# Reviewing mutations in an antibody Fv against TnpV

The target is the TnpV protein from Eubacteriales, or possibly one domain of it. Its site is a mostly helical surface that mixes hydrophobic and charged side chains.

Target sequence: MKNETTVRTEIHYAQVRDYQLPLLTLPQTDNHEPLGKYARMYRTYLKTQRPVLYSRMLLNGSLWPHLQDVQKTACEWLERTMTNLLDKYPAPDKERAQLLWVAHMNGLKAQAEEVVVREVVYTE

Starting Fv: VH: QVQLVQSGAEVKKPGASVKVSCKAFGYTDRSLLIHWVRQAPGQGLEWVGWIILELDMTNYAQKFQGRVTMTRDTSISTAYMELSRLRSDDTAVYYCARFRLLFWLFTKVDYWGQGTMVTVSS VL: DIQMTQSPSSVSASVGDRVTIACRASQSISKRLNWYQQRPGKAPQLLIYAASNLQSGVPSRFSGSGSGTDFTLTINSLQPEDFATYYCQQFSFMMATFGGGTKLEIK

The predicted pose of the binder on its target:
């Protein structure tokens, strides 16, 4: 008999200066802690491109701690990269130009995530 | 296929500066991250810092903060390391290297340049 | 910055011996530690990553262990090609700090 799956979405934040940036996570069953976006991308990479390593880590119990470590590290890189980008390209005044502020922050976040994904997820 | 080629040996006097270059061949990666590591004669490896070429984003070891500047020219895929106010204990082979801090766990390859000897003597 | 202390600085051993090399971090780095082997005149080569995982092509006589601040590299049944210098290297905090090295010499 299949169990009914309850999907929950958790939003995690990275602190960058005076801002919090949401770090989206995939919905997950009640049986497991949710994996963050970067951990899920990395797990998919391991399953498809490094299947022997994936199986070994799964069998010896090191997979889950490793995936969580990748997520934590990717979030740390994102936070530090965003801080560096904001130093170079300061945001406009949020209260006076909210739409310009949102576009600026989204643009920098996309640039930072591209770097983080390349350094955390891609290995070839 | 990937290769890092460094500039030639240099001899400098104390108080001078040196700029070492590292050209990457075979790279198409837009987020090329290059480390600089040095090794004094008969001594161990010492991390100097890194640069992400696309972002011109740097991180320096505290020991070198204020004396090292890492720059790049993305049009020729080249990283530079400049060390100022040279002392005799800066005499070392300076390596550039490409290795991913997070992905060393799963990469079969790390790439090192051939090294650049920098000698600082009176 | 993280300080990495490696001991001993040198060791003499014979072919067939077991050697253990220690590395200590000044603060916890979890399992974010690599081991490198360097032959004279050559660039370092990755041996063990993330404390305990062998790089592809590394013989099983090499093993690594540890977490937090204390780590070890063990070489069982030394071979002639194992006489080299070994470095630990941490990769926490967006840094790549190396230990001082251990020179393994033939007795």
């Amino acid at each position: 008999m299949k169990n009914e799956t309850t999907v929950r979405t958790e939003i995690h934040y990275a602190q960058v200066r005076d801002y919090q940036l949401p770090l989206l996570t995939l919905p997950q069953t009640d049986n497991h802690e949710p994996l963050g976006k970067y951990a899920r991308m990395y797990r998919t990479y391991l399953k498809t491109q490094r299947p022997v390593l994936y199986s070994r880590m799964l069998l010896n119990g090191s997979l889950w701690p490793h995936l969580q470590d990748v997520q934590k590290t990717a979030c740390e890189w994102l936070e530090r990269t965003m801080t560096n980008l904001l130093d170079k390209y300061p945001a406009p005044d949020k209260e006076r130009a909210q739409l310009l502020w949102v576009a600026h922050m989204n643009g920098l976040k996309a640039q930072a995530e591209e770097v983080v994904v390349r350094e955390v997820v891609y290995t070839e | 296929q990937v290769q890092l080629v460094q500039s030639g040996a240099e001899v400098k006097k104390p108080g001078a500066s040196v700029k070492v270059s590292c050209k990457a061949f075979g790279y198409t990666d837009r987020s090329l991250l290059i480390h600089w590591v040095r090794q004094a004669p008969g001594q161990g490896l010492e991390w100097v810092g890194w640069i992400i070429l696309e972002l011109d984003m740097t991180n320096y070891a505290q020991k070198f903060q204020g004396r090292v500047t890492m720059t790049r020219d993305t049009s020729i895929s080249t990283a530079y390391m400049e060390l100022s106010r040279l002392r005799s204990d800066d005499t070392a082979v300076y390596y550039c290297a490409r290795f991913r801090l997070l992905f060393w766990l799963f990469t079969k390859v790390d790439y090192w340049g051939q090294g650049t000897m920098v000698t600082v003597s009176s | 910055d993280i300080q990495m202390t490696q001991s001993p600085s040198s060791v003499s051993a014979s072919v067939g011996d077991r050697v253990t090399i220690a590395c200590r971090a000044s603060q916890s780095i979890s399992k974010r530690l690599n081991w490198y082997q360097q032959r004279p005149g050559k660039a370092p080569q990755l041996l063990i990553y993330a404390a305990s995982n062998l790089q592809s092509g590394v013989p099983s006589r090499f093993s690594g262990s540890g977490s937090g601040t204390d780590f070890t590299l063990t070489i069982n049944s030394l071979q002639p090609e194992d006489f080299a210098t070994y470095y630990c290297q941490q990769f926490s905090f967006m840094m790549a700090t190396f230990g001082g090295g251990t020179k393994l010499e033939i007795k």

Numbering is sequential along each chain rather than by an antibody scheme. All structures and outcomes here come from computation, not measurement.

The starting Fv surrounds target Trp77 with hydrophobic residues and forms salt bridges to target Asp69, Glu76, Glu114 and Glu119. Each design is made from, and compared with, the best so far, called the reference.

## Design 1: VH Ser31 to Val, Phe103 to Arg

VH Ser31 in CDR-H1 rests against target Arg118, and VH Phe103 in CDR-H3 against target Tyr42, Val120 and Thr123. The pair of mutations is computed to be favorable and gives the new reference.

VH Val31 covers target Glu114, Val115 and Arg118, while VH Arg103 finds no consistent partner. Broader packing by valine may outweigh the lost aromatic contacts, but neither mutation is tested alone.

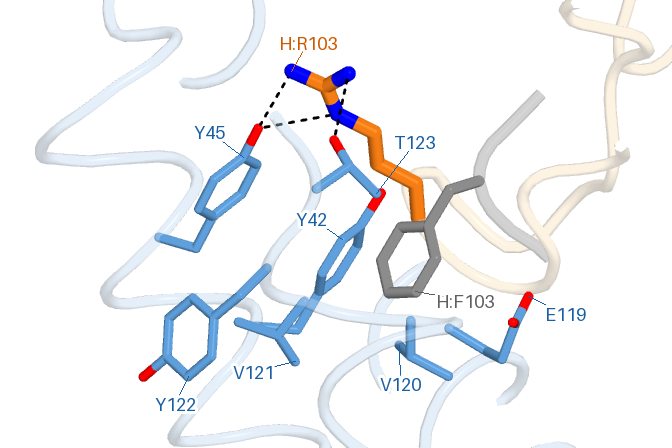
VH Phe103 to Arg near target Tyr42, Val120 and Thr123, with the old side chain gray, the new orange and target residues blue. In every panel, a dashed line is a polar contact in that particular model; the description keeps to bonds found in a majority of the models.

## Design 2: VH Thr58 to Ser, Phe99 to Tyr; VL Tyr49 to Phe

VH Thr58 in CDR-H2 grazes target Arg80; VH Phe99 in CDR-H3 and framework VL Tyr49 make no stable contact. The design is far inferior by the score.

No reliable complex is predicted. The old contacts do not explain why such conservative changes cost so much.

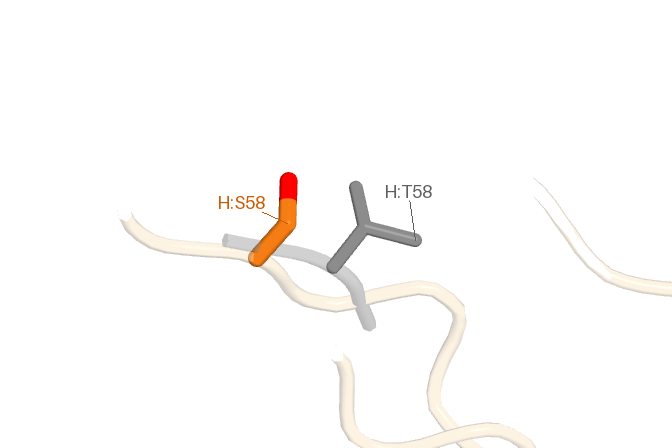
VH Thr58 to Ser, with no target residue close enough to draw.

## Design 3: VH Leu55 to Arg, Leu101 to Asn

VH Leu55 in CDR-H2 contacts target Val115 and makes a backbone hydrogen bond to target Lys88. VH Leu101 in CDR-H3 lies against target Trp77. These replacements are computed to be strongly unfavorable.

The Fv cannot be placed with confidence. Putting charged and polar groups against two hydrophobic patches is a plausible cause.

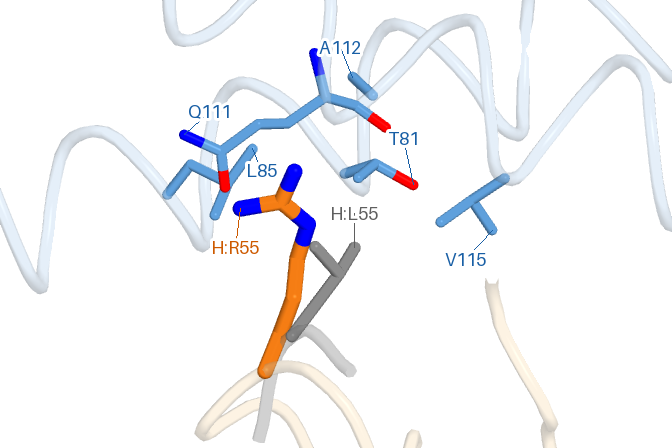
VH Leu55 to Arg, overlaid on the reference pose near target Leu85, Gln111 and Val115.

## Design 4: VH Met57 to Ile, Leu101 to Val; VL Met95 to Leu

VH Met57 in CDR-H2 touches target Arg80, Thr81 and Asn84, and VH Leu101 touches target Trp77. VL Met95 in CDR-L3 has no regular partner. Superior by the score, this design becomes the reference.

The pose shifts, seating VH Ile57 against target Asn84, Leu85 and Lys88. VH Trp50 gains target Asn84 and VL Phe93 gains target Glu76, while VH Val101 and VL Leu95 make little or no contact. The gain may come from the overall reseating.

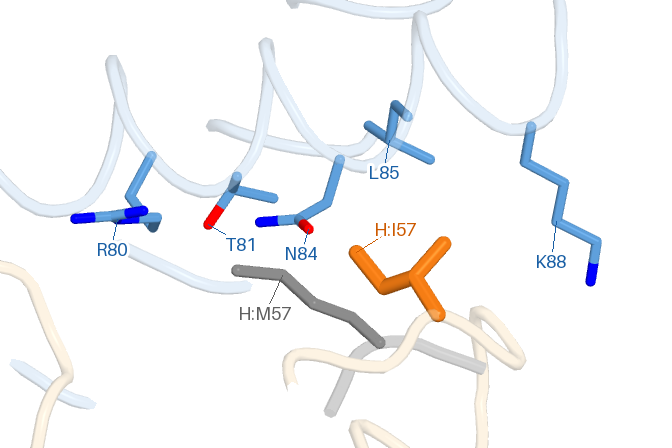
VH Met57 to Ile beside target Arg80, Thr81, Asn84, Leu85 and Lys88.

## Design 5: VH Asp56 to Lys, Arg98 to Leu, Arg100 to Tyr

VH Asp56 forms a salt bridge with target Lys88, and both CDR-H3 arginines pair with target Glu119. By the score, the result is far inferior.

No dependable pose emerges. The likely reason is electrostatic: these salt bridges become impossible, and the new lysine would face another positive charge.

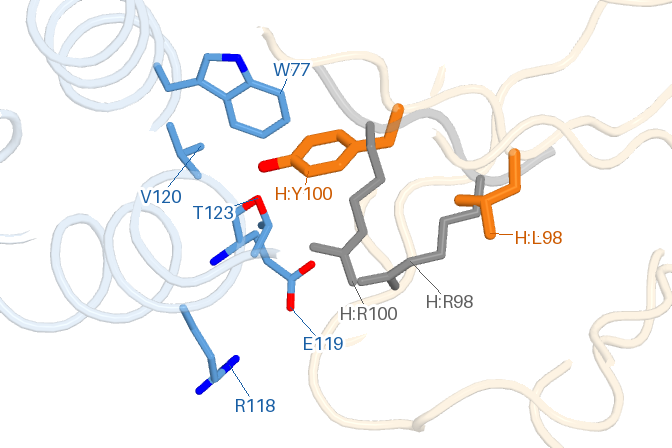
VH Arg98 to Leu and Arg100 to Tyr near target Trp77, Arg118 and Glu119.

## Design 6: VH Asp29 to Phe; VL Arg32 to Lys, Phe93 to Gly

VH Asp29 sits near the like charge of target Glu119. VL Arg32 in CDR-L1 engages target Asp69, Lys72 and Thr73, while VL Phe93 meets target Glu76 and Arg80. The score is essentially unchanged, and the reference stays.

VH Phe29 makes no lasting contact. VL Lys32 keeps the hydrogen bond to target Thr73 and moves its salt bridge from Asp69 to Glu76. VL Gly93 makes backbone hydrogen bonds to target Glu76 and Arg80. These exchanges appear to balance.

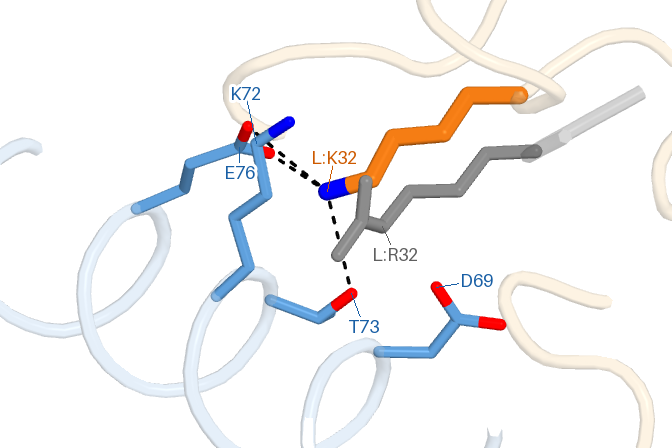
VL Arg32 to Lys among target Asp69, Lys72, Thr73 and Glu76.

## Design 7: VH Asp29 to Ser, Val109 to Leu; VL Met94 to Phe

VH Asp29 neighbors target Glu119, VH Val109 has no consistent contact, and VL Met94 in CDR-L3 lies across target Trp77 and Arg80. The combination is computed to be highly unfavorable.

Its placement is uncertain. A rigid ring may fit poorly where flexible methionine sits, although the VH mutations could contribute.

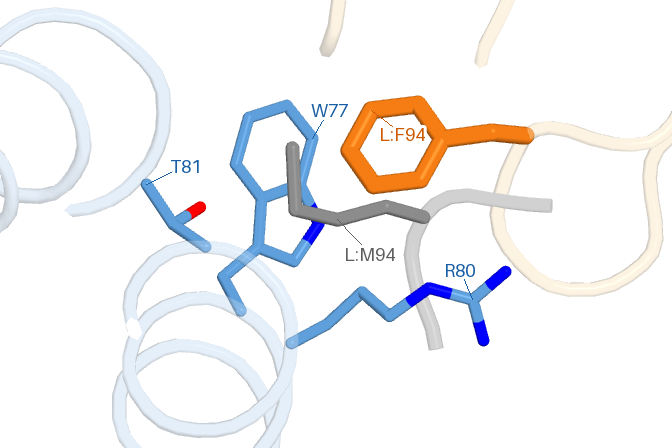
VL Met94 to Phe beside target Trp77, Arg80 and Thr81.

## Design 8: VH Leu33 to Asp; VL Ser30 to Asp, Phe93 to Thr

VH Leu33 in CDR-H1 presses against target Trp77, VL Ser30 lacks a stable partner, and VL Phe93 meets target Glu76 and Arg80. This design is inferior by the score.

In a shifted pose, VH Asp33 approaches target Glu119. VL Asp30 hydrogen-bonds to target His66 but lies near target Asp69, and VL Thr93 only brushes the surface. Charge repulsion and lost packing probably outweigh the new bond.

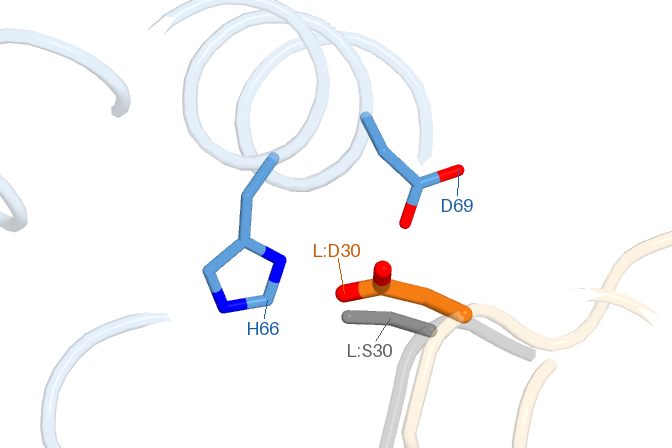
VL Ser30 to Asp near target His66 and Asp69, with the reference overlaid on the new pose.

## Design 9: VH Asp29 to Ser, Ile57 to Val

VH Asp29 is near target Glu119, and VH Ile57 spans target Asn84, Leu85 and Lys88. Shortening both is computed to be strongly unfavorable.

VH Ser29 has no regular contact, and VH Val57 no longer reaches target Lys88. Reduced packing may matter, but this small change hardly explains so large a loss, and the serine cannot be cleared.

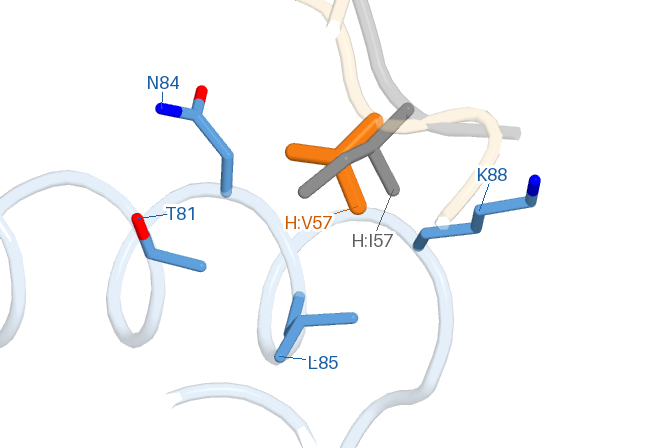
VH Ile57 to Val beside target Asn84, Leu85 and Lys88.

## Design 10: VH Arg30 to Phe, Ile52 to Thr, Trp104 to Leu

VH Arg30 and Trp104 lightly touch target Arg118 and His66, respectively, while VH Ile52 rests on target Val115. The variant is far inferior by the score.

The prediction yields no trustworthy pose. Threonine may weaken the hydrophobic cover over target Val115, though its effect is not isolated.

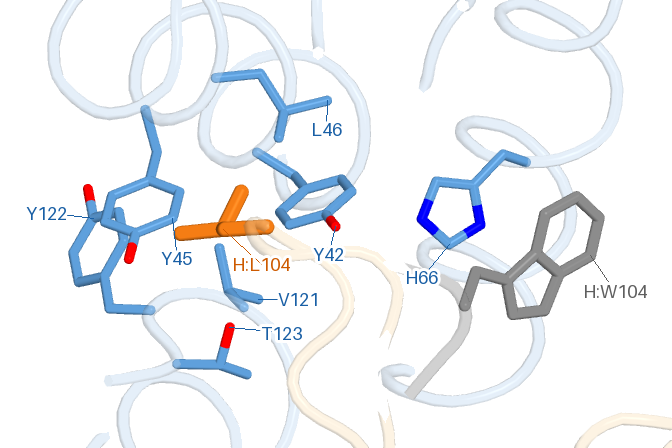
VH Trp104 to Leu, overlaid on the reference pose near target Tyr42, Tyr45 and His66.

## Design 11: VH Leu33 to Asn, Leu102 to Met; VL Met94 to Phe

VH Leu33 and VL Met94 both contact target Trp77, the latter also Arg80; VH Leu102 has no steady partner. Together, the mutations are computed to be very unfavorable.

VH Asn33 merely grazes target Glu119, VH Met102 reaches target Thr73, and VL Phe94 adds target Thr81 to the methionine's contacts. VH Trp50 and Ile52 lose their packing. As in design 8, a polar replacement for VH Leu33 is a suspect.

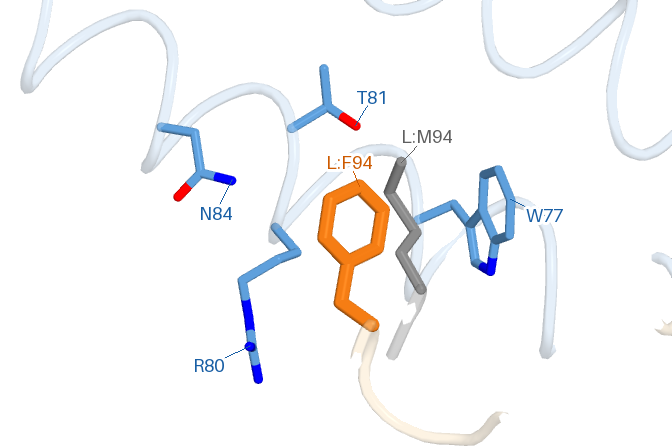
VL Met94 to Phe near target Trp77, Arg80, Thr81 and Asn84.

## Design 12: VH Val31 to Asp, Leu55 to Ser; VL Leu95 to Asp

VH Val31 and Leu55 share target Val115, with the valine also touching target Arg118. VL Leu95 skims target Arg80. The score marks this design as far inferior.

The pose moves, and VH Asp31 and VL Asp95 form salt bridges with target Arg118 and Arg80, respectively. However, VH Asp31 nears target Glu114, VH Ser55 disengages, and VH Leu33 leaves target Trp77. The new ion pairs apparently cannot replace hydrophobic packing.

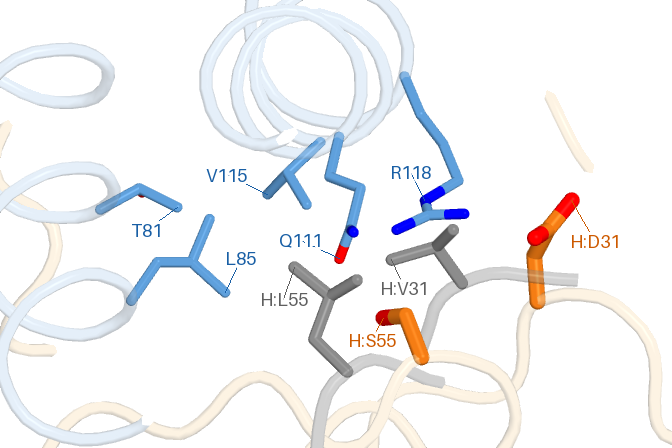
VH Val31 to Asp and Leu55 to Ser near target Gln111, Val115 and Arg118.

## Design 13: VH Trp50 to Tyr, Trp104 to Gln

VH Trp50 lies against target Asn84, and VH Trp104 brushes target His66. The computed effect is neutral, so the reference is retained.

VH Tyr50 hydrogen-bonds to target Asn84, and VH Gln104 meets target Leu53 and Glu124, suggesting that neither tryptophan is essential. VH Ile57 loses target Lys88 here too, so that loss alone is unlikely to explain design 9.

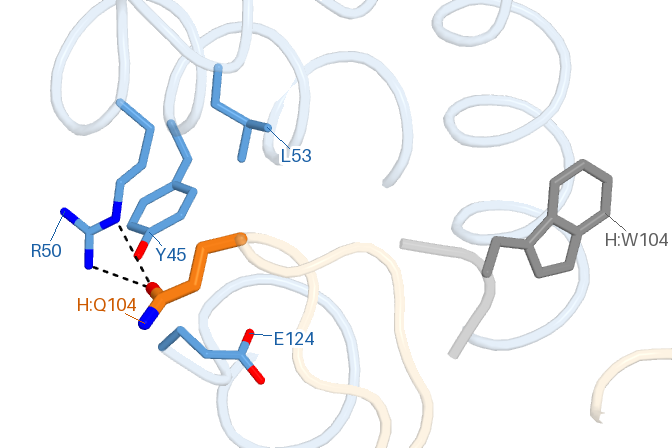
VH Trp104 to Gln near target Leu53 and Glu124, with the reference overlaid on the new pose.

## Design 14: VH Ile57 to Tyr, Thr58 to Asn

VH Ile57 covers target Asn84, Leu85 and Lys88, while VH Thr58 just reaches target Asn84. This pair is computed to be markedly unfavorable.

The model settles on no credible arrangement. Tyrosine may be too bulky against this helix, though the asparagine could share responsibility.

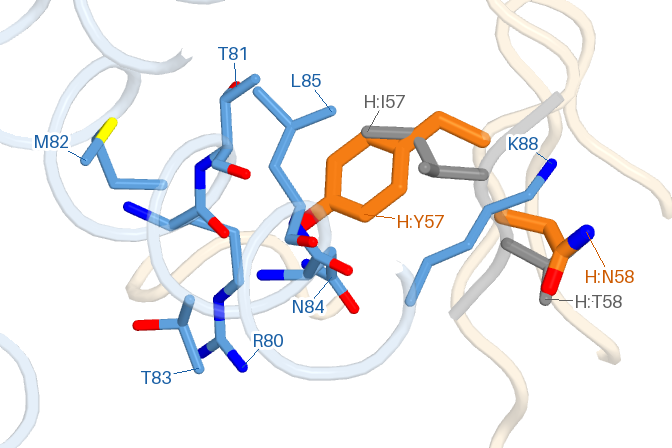
VH Ile57 to Tyr and Thr58 to Asn, overlaid on the reference pose near target Asn84, Leu85 and Lys88.

## Design 15: VH Trp104 to Pro, Leu105 to Gly, Thr107 to Leu

In CDR-H3, VH Trp104 grazes target His66, while VH Leu105 and Thr107 have no stable partners. The design is superior by the score and becomes the reference.

VH Pro104 lightly touches target Leu53 and His66, VH Gly105 makes a backbone hydrogen bond to target Arg50, and VH Leu107 remains unengaged. The unchanged VH Phe106 gains target Tyr45. Proline and glycine may favor a turn that presents this ring better.

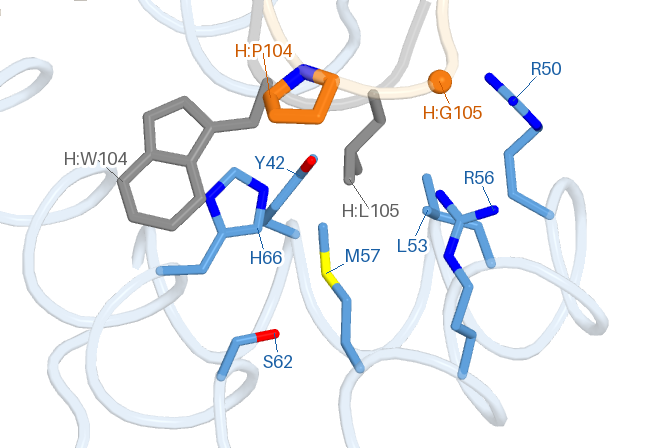
VH Trp104 to Pro and Leu105 to Gly near target Arg50, Leu53 and His66.

## Design 16: VH Val31 to Leu, Asn59 to Gln

VH Val31 contacts target Val115 and Arg118, and VH Asn59 in CDR-H2 contacts target Asn84. The design scores about level with the reference, which stands.

VH Leu31 loses the valine's contacts, while VH Gln59 hydrogen-bonds to target Arg80 and Asn84. Loss and gain may cancel.

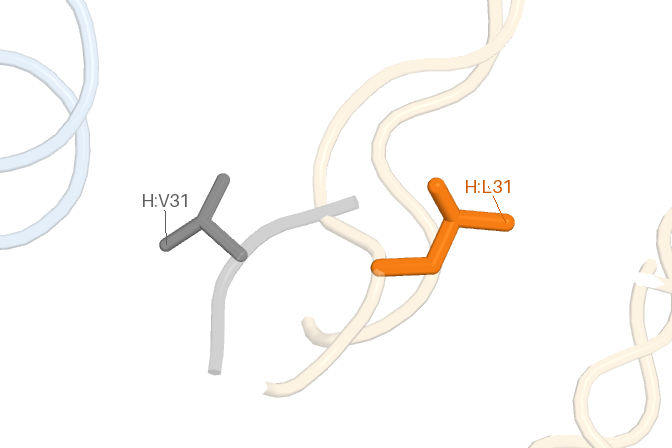
VH Val31 to Leu, with the reference overlaid on the new pose and no target residue close enough to draw.

## The resulting Fv and what the predictions favor

Design 15 is the best overall and also carries the mutations of designs 1 and 4. It is far superior to the start by the score, with a confidently predicted interface.

Final Fv: VH: QVQLVQSGAEVKKPGASVKVSCKAFGYTDRVLLIHWVRQAPGQGLEWVGWIILELDITNYAQKFQGRVTMTRDTSISTAYMELSRLRSDDTAVYYCARFRVLRPGFLKVDYWGQGTMVTVSS VL: DIQMTQSPSSVSASVGDRVTIACRASQSISKRLNWYQQRPGKAPQLLIYAASNLQSGVPSRFSGSGSGTDFTLTINSLQPEDFATYYCQQFSFMLATFGGGTKLEIK

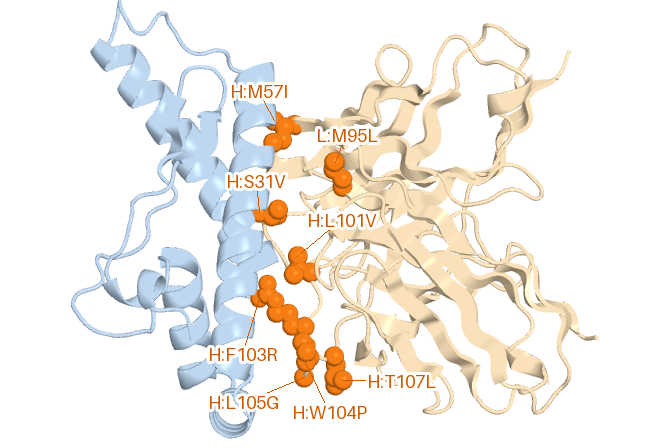
The whole final complex, with the target pale blue, the binder pale orange and side chains that differ from the start as orange spheres.

Because mutations come in groups, preferences at single positions are inferences. The predictions favor hydrophobic cover at three places: VH Leu33, VH Val101, VL Phe91 and VL Met94 around target Trp77; VH Val31, Ile52 and Leu55 around target Val115; and VH Ile57 beside target Leu85.

Around these patches, they favor complementary charges: VH Arg98 and Arg100 at target Glu119, VH Asp56 at target Lys88, and arginine or lysine at VL position 32 near target Asp69 and Glu76. In CDR-H3, they favor the proline and glycine loop that sets VH Phe106 against target Tyr45, Arg50 and Leu53.

The predictions argue against polar or charged residues at VH positions 33 and 55, valine or tyrosine at VH 57, serine at VH 29 and phenylalanine at VL 94. They also disfavor removing the VH salt bridges together, or giving up hydrophobic packing to gain new ones.